Redesigning a nanobody against a YcfA family protein

The target was a YcfA family protein from Cyanophyceae.

Target sequence: MPKKIRELKSMLLKAGFTYRPAKGSHTVWIHELLPELPLTIAGKDGDDAKLYLEKEVKQRLKKLEELK

Starting nanobody, numbered sequentially along the chain: EVQLVESGGGLVQPGGSLRLSCAASGFTFSDHQLSWVRQAPGKGLEWVATISPSGRIIDYVDSVQGRFTISRDNAKKSLYLQMNSLRAEDTAVYYCARELGPDDNGNLYAEKRGQGTLVTVSS

Modelled complex:
């Protein structure tokens, strides 16, 4: 089953990301160890996440793990 | 039991300065990003600035960039907003918030604690 937008946001928060609002329903997420990889998330918290967004989140979490 | 209490507002002339404070209790302050939001009369909430838990990531809405400075003191569990070169359009009730997000309609939603602090910029 696809993850919900709020689940991806929770994963980012637990990993140490900071976020701000942007236009409309968008939020911009950044981690201080990955300043070159900001992530914009659109959609309501209850929506299913599209595959590309799940991949973008996974990529950032993997890069953070590699920096351990 | 989370509490955020804003202070430091007042009446100031255009071009003036004010420093807002937010005292926090009831949570581990240093683990959370913090933001300032504001609400002008008859308008919705507007995001103003956000600071990461460490203070190393900071962002501002374009209209205040270069005039306002957000800062935090994790030892004192306090958040600050230094406001310089104030303009009439900065008139609003200012709130500090821990959590932000769009609601279902895309409007900014922010958890408020207490009454906020009023900033009035008028000649």
């Amino acid at each position: 089953m696809p993850k919900k937008i709020r689940e991806l946001k929770s994963m980012l928060l637990k990993a140490g990301f900071t976020y701000r609002p942007a236009k409309g329903s968008h939020t911009v997420w950044i981690h201080e160890l990955l300043p070159e990889l900001p992530l914009t998330i659109a959609g309501k918290d209850g929506d299913d996440a599209k595959l590309y967004l799940e991949k973008e989140v996974k990529q950032r979490l993997k890069k953070l793990e590699e920096l351990k | 039991e989370v509490q955020l209490v804003e202070s430091g507002g007042g009446l100031v002339q255009p071009g003036g300065s004010l420093r807002l404070s937010c005292a926090a209790s009831g949570f581990t302050f240093s683990d959370h990003q913090l933001s300032w939001v504001r609400q002008a009369p008859g308008k919705g909430l507007e995001w103003v600035a956000t600071i990461s838990p460490s203070g190393r990531i900071i962002d501002y809405v374009d209209s205040v960039q270069g005039r306002f400075t957000i800062s935090r003191d994790n030892a004192k569990k306090s958040l600050y907003l230094q406001m310089n070169s104030l303009r009439a359009e900065d008139t609003a009730v200012y709130y500090c918030a821990r959590e932000l997000g769009p609601d279902d309609n895309g409007n900014l939603y922010a958890e408020k604690r207490g009454q906020g602090t009023l900033v009035t910029v008028s000649s």

All structures and binding effects here were predicted rather than measured, and they may be mistaken.

The first variant carried S54T in CDR2 of the nanobody and came out about level with the starting design in the prediction. Serine hydrogen-bonded to the target's E32. Threonine, which also has a hydroxyl, kept that bond and added packing against E32 to no evident benefit, so the starting design remained the parent.

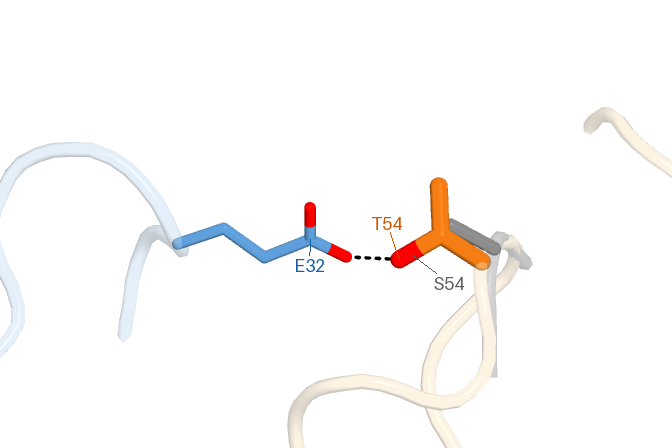
S54T beside target E32, with the old side chain in gray, the new one in orange and the target in blue. Dashes in these pictures mark polar contacts in a single prediction; the text goes by what most predictions agree on, which may be fewer bonds.

E99M, in CDR3, gave a predicted gain and became the new parent. Both glutamate and methionine only grazed the target's Y19, so the contacts did not explain the result. One possibility is that the substitution removed a charge that was costly to shield from water near the interface.

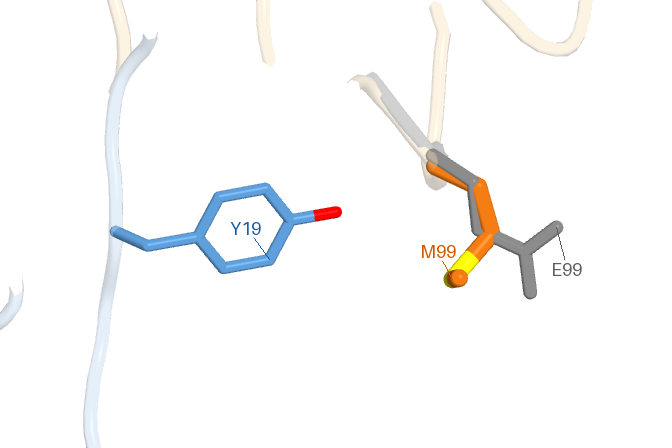
E99M near target Y19.

S52N, in CDR2, underperformed in silico and was dropped. Like serine, asparagine rested against the target's T18, and it added a hydrogen bond to target E32. The contacts offered no clear reason for the loss, although a new hydrogen bond need not repay the cost of stripping water from a larger polar group.

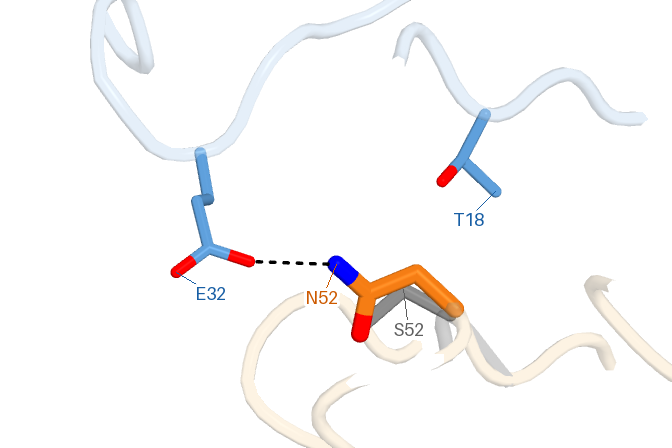
S52N with target T18 and E32.

L100A, in CDR3, made little difference to the prediction, and leucine stayed. Alanine gave up packing against the target's Y19 and P21 but kept the hydrogen bond from its own backbone to Y19, while nearby loop contacts rearranged. This suggested that the main chain mattered more here than the side chain.

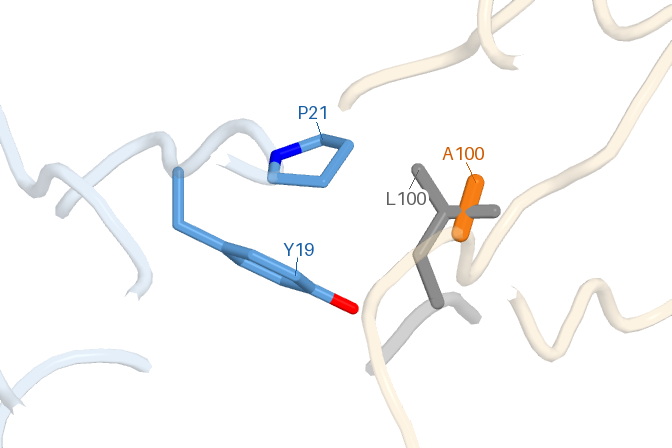
L100A with target Y19 and P21.

With D59Q, in CDR2, the modelled interface neither improved nor deteriorated appreciably, and the parent was retained. Aspartate formed a salt bridge with the target's R20; glutamine replaced it with a hydrogen bond and preserved the packing. A neutral polar partner apparently served this arginine about as well as a charged one.

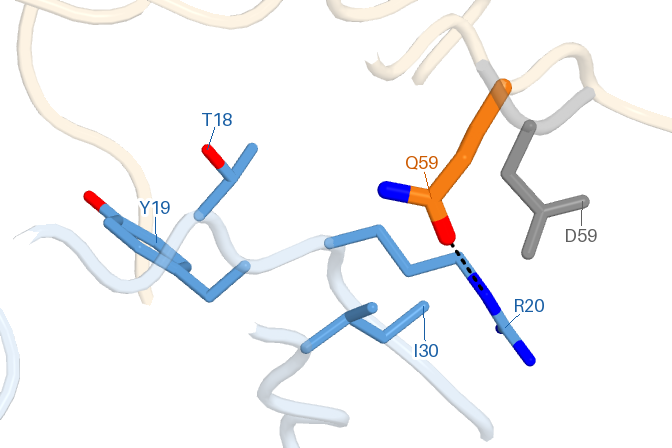
D59Q with target T18, Y19, R20 and I30.

P102F, in CDR3, came out ahead in the prediction and joined E99M in the parent. Proline lay against the target's S25, whereas phenylalanine reached both S25 and P21. Aromatic rings often sit well against proline rings, so the added nonpolar contact with target P21 was a plausible source of the gain.

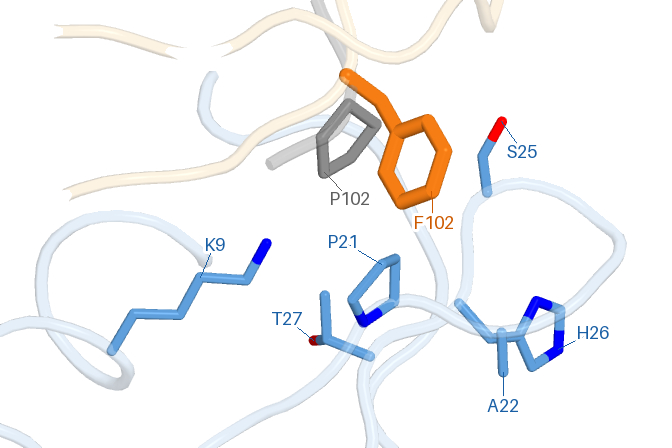
P102F with target P21, S25 and nearby residues.

I57R, in CDR2, produced a predicted loss and was discarded. Isoleucine had nestled against the target's I30, H31 and E32. Arginine held only the I30 contact and brought its positive charge close to target R20, while the binder's S52 and S54 lost their contacts with target T18 and E32. Repulsion and poorer packing probably both contributed.

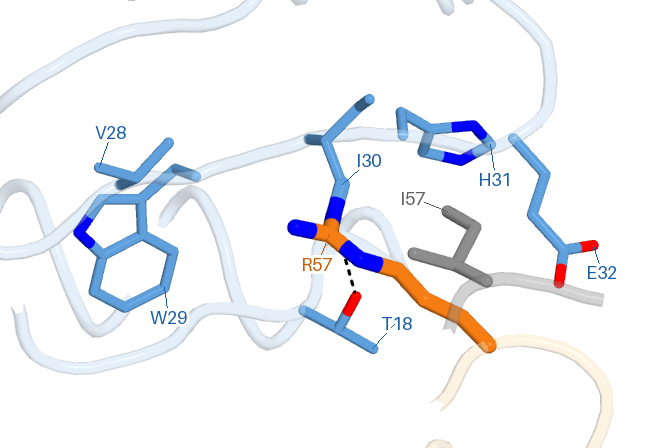
I57R with target T18, I30, H31 and E32.

The combination of R56F, I57G and G106A fell far behind the parent in the prediction. In CDR2, the salt bridge from R56 to the target's E32 vanished, as did the packing of I57 along target I30 to E32. In CDR3, position 106 lost its backbone hydrogen bond to target S25. Stripping the CDR2 contacts was a likely cause, but the substitutions were not tested separately.

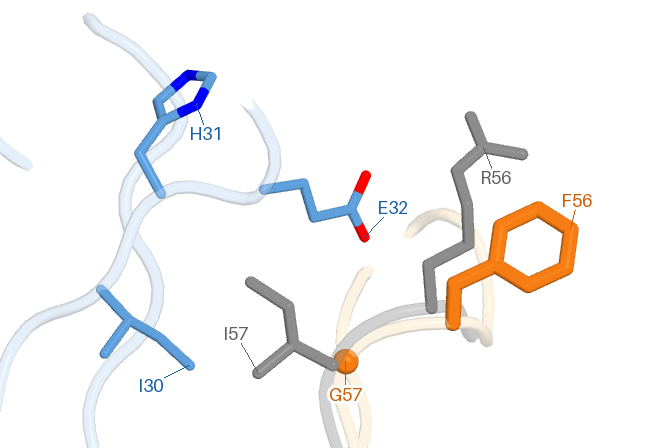
I57G and R56F with target I30, H31 and E32.

Q33Y in CDR1, together with L100Y and F102Y, brought a large predicted loss. In the parent, Q33 lay against the target's T18 and Y19 and hydrogen-bonded to the Y19 backbone. The variant could not be placed reliably on the target, so its contacts were unknown and no single tyrosine could be blamed.

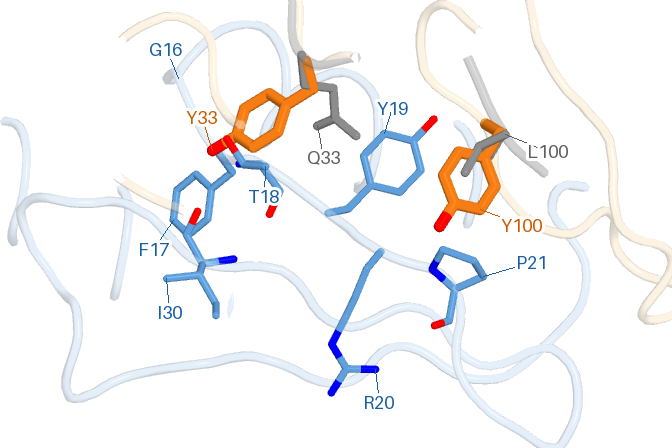
Q33Y and L100Y laid onto the parent's pose, near target T18, Y19 and P21.

With L100Y, F102Y and D104E, all in CDR3, the modelled interface deteriorated sharply. Y100 added packing and hydrogen bonding at the target's Y19, and the backbone of E104 bonded to target K44. However, binder positions 102 and 108 both lost their hold on target P21. That loss may have outweighed the new bonds, whichever substitution caused it.

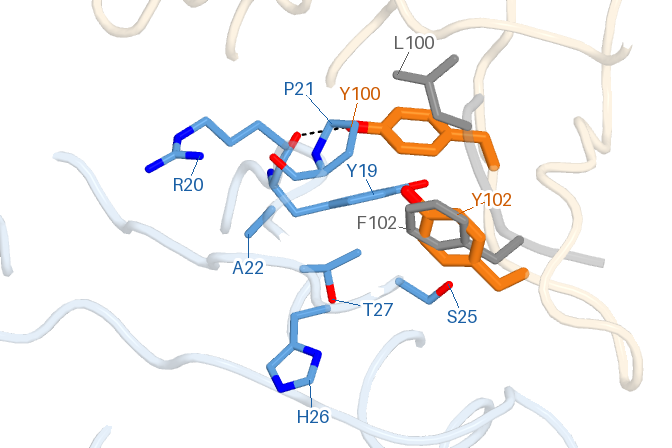
F102Y and L100Y with target Y19, P21 and S25.

G106D, in CDR3, roughly matched the parent in silico and was not adopted. Glycine had hydrogen-bonded to the target's S25 through its backbone. Aspartate bonded to and packed against S25, and formed a salt bridge with target K44. Surface salt bridges compete with water, which may explain why the richer contacts yielded no clear advantage.

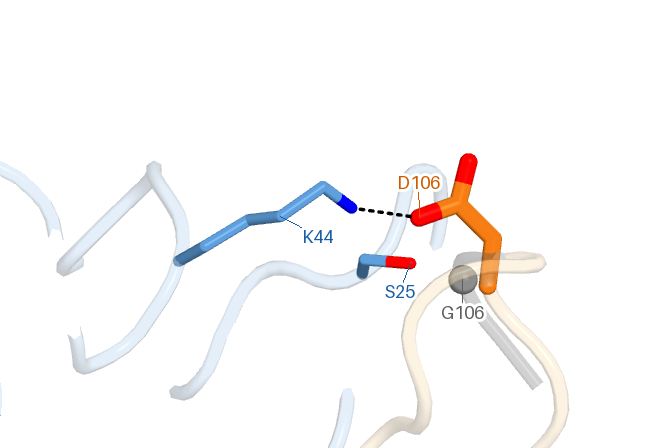
G106D with target S25 and K44.

A variant with L100R, F102T and L108W underperformed by a wide margin in silico. The nanobody shifted on the target, and T102 hydrogen-bonded to target K9 and D45. W108 still touched target P21, but positions 100 and 102 no longer did, and the binder's Q33 lost its packing against target Y19. The new polar contacts seemed a poor exchange for the nonpolar cluster around P21.

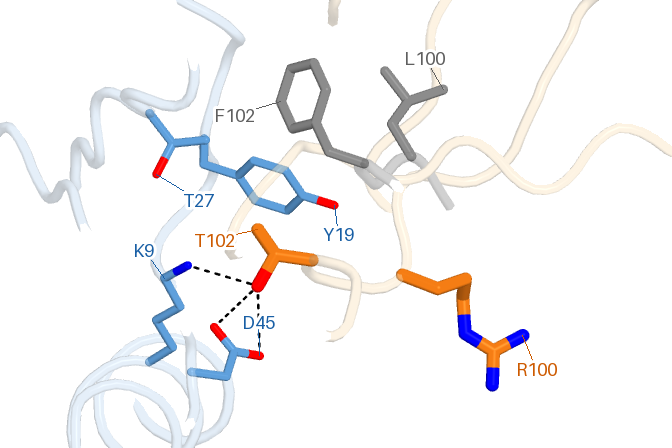
F102T and L100R with target K9, Y19, T27 and D45, the parent being laid onto the new pose.

T50G, in CDR2, caused a large predicted loss on its own. Threonine only brushed the target's T18, Y19 and R20, and glycine made no lasting contact. Such light contacts hardly accounted for the effect. Threonine may have supported the binder's own strand and neighboring side chains in a way that flexible glycine could not.

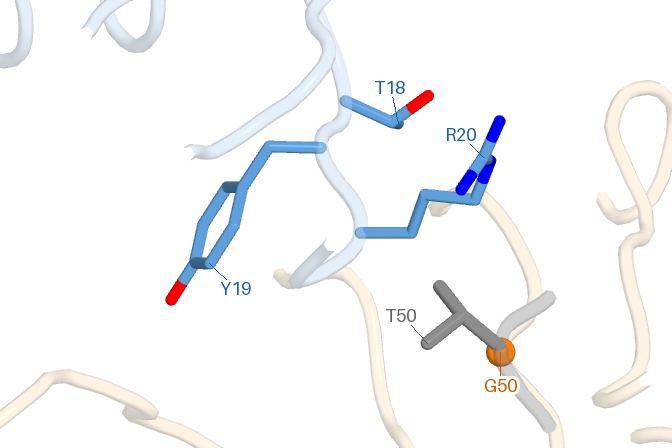
T50G with target T18, Y19 and R20.

Q33N came out far behind in the prediction. Asparagine carries the same amide as glutamine on a chain one carbon shorter, yet no dependable binding pose emerged. The full reach of glutamine was probably needed to lie along the target's T18 and Y19 while bonding to the Y19 backbone.

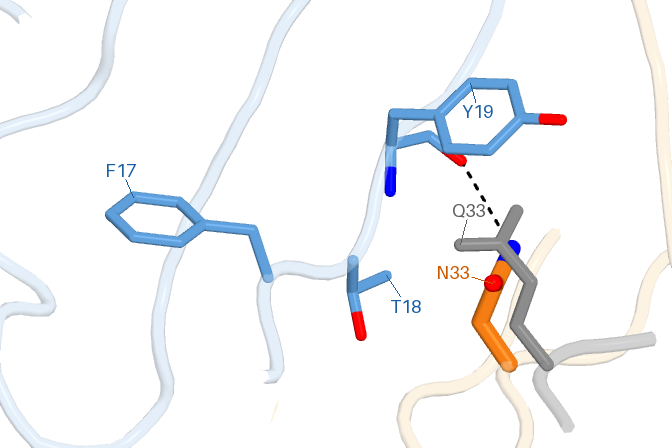
Q33N with target F17, T18 and Y19.

Combining S54G, F102T and L108I made the modelled interface much worse. G54 still bonded to the target's E32, now through its backbone, and I108 still met target P21. T102 kept the contact with target S25 but did not reach P21. This fitted a role for the phenylalanine ring, although the other substitutions could have contributed.

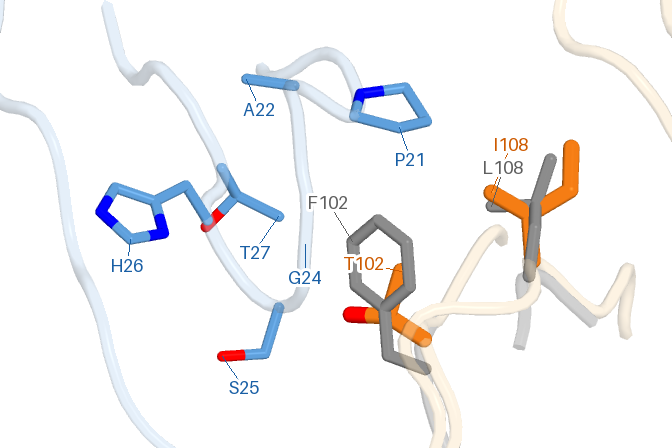
F102T and L108I with target P21, S25 and nearby residues.

R56S, L100G and F102Y together led to a steep predicted loss. S56 made a hydrogen bond to the target's E32 in place of a salt bridge and packing. G100 kept its backbone bond to target Y19 but lost contact with P21. Y102 preserved the packing against target P21 and S25 and even bonded to the A22 backbone. A looser grip on E32 or a floppier CDR3 might have been responsible.

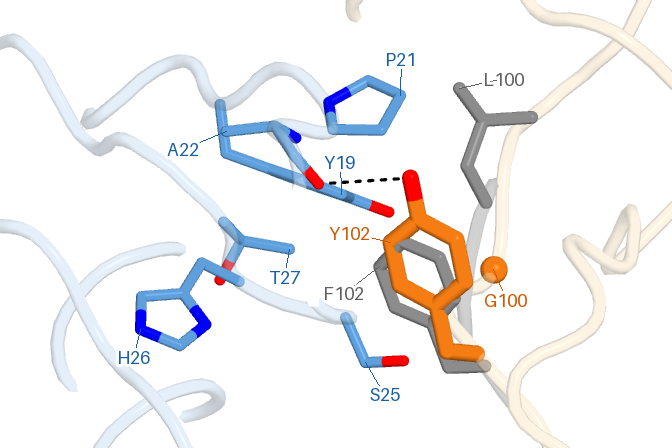
F102Y and L100G with target Y19, P21, A22 and S25.

The variant carrying Q33F, D104E and L108I trailed the parent badly in silico. As with the other replacements of Q33, its position on the target was too uncertain to read contacts from. Phenylalanine has no amide to bond to the backbone of target Y19, which made it the leading suspect, though it was not tested alone.

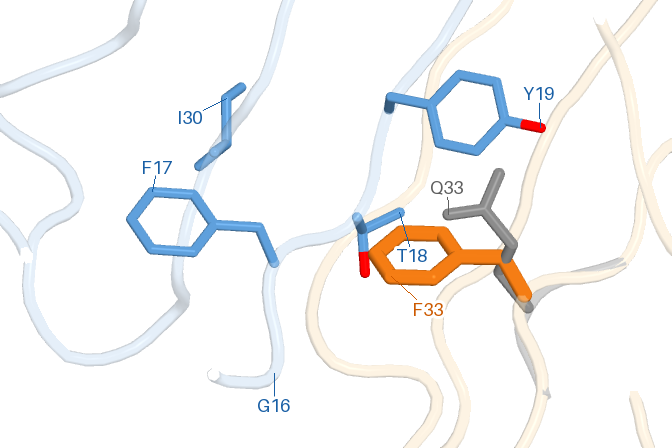
Q33F laid onto the parent's pose, near target F17, T18 and Y19.

M99G, G101F and G106D, all in CDR3, together outperformed the parent in silico and were kept. G99, like methionine, only skimmed the target's Y19. F101 lightly touched target Y19 and D45, where glycine had made no stable contact, and D106 again engaged target S25 and K44. Because G106D alone had been neutral, the gain presumably required one or both of the other substitutions, perhaps through a change in loop shape.

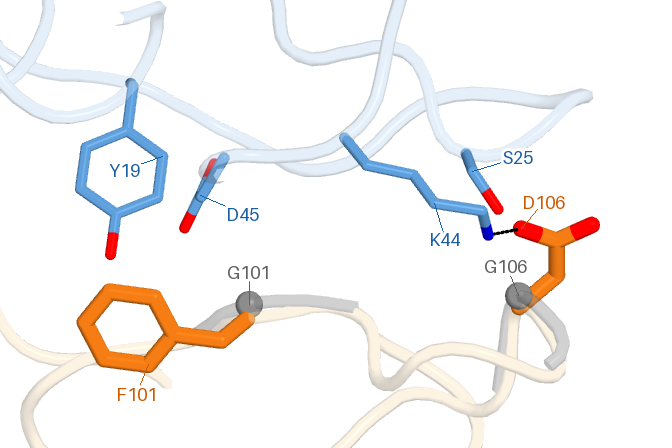
G106D and G101F with target Y19, S25, K44 and D45.

That variant was the best overall. It differed from the start by E99G, G101F, P102F and G106D, came out far ahead of it in the prediction, and had a confidently modelled interface.

Final sequence: EVQLVESGGGLVQPGGSLRLSCAASGFTFSDHQLSWVRQAPGKGLEWVATISPSGRIIDYVDSVQGRFTISRDNAKKSLYLQMNSLRAEDTAVYYCARGLFFDDNDNLYAEKRGQGTLVTVSS

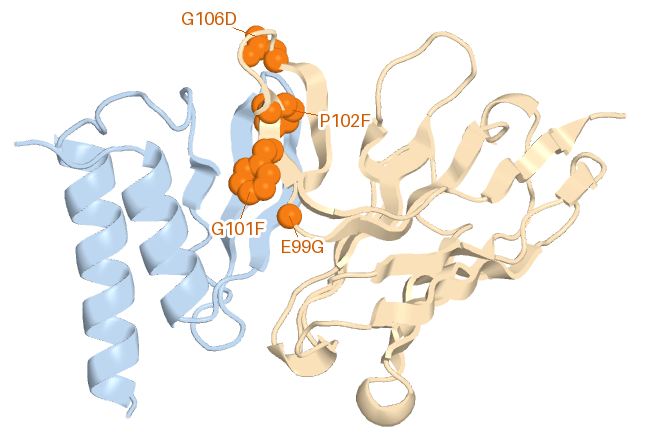
The final complex, with the target in pale blue, the binder in pale orange and side chains that differ from the start as orange spheres.

Against this target, the predictions favored a binder anchored along the strand from T18 to P21. That called for glutamine at binder position 33 and the backbone hydrogen bond from position 100, both directed at target Y19, with T50 retained nearby. Around target P21 they favored the nonpolar side chains of the binder's W47, L108 and especially F102. Every variant that replaced this phenylalanine fared far worse, although each carried other substitutions too.

Near target E32, the predictions favored a small hydroxyl-bearing residue at binder position 54, serine at 52 and hydrophobic isoleucine at 57, with less direct support for arginine at 56. Either aspartate or glutamine at 59 suited target R20. In CDR3, they preferred an uncharged residue at 99, and aspartate at 106, facing target S25 and K44, accompanied a gain only alongside G99 and F101. They disfavored shortening or enlarging Q33, glycine at 50, a positive charge at 57 near target R20, and giving up packing around target P21 for extra hydrogen bonds.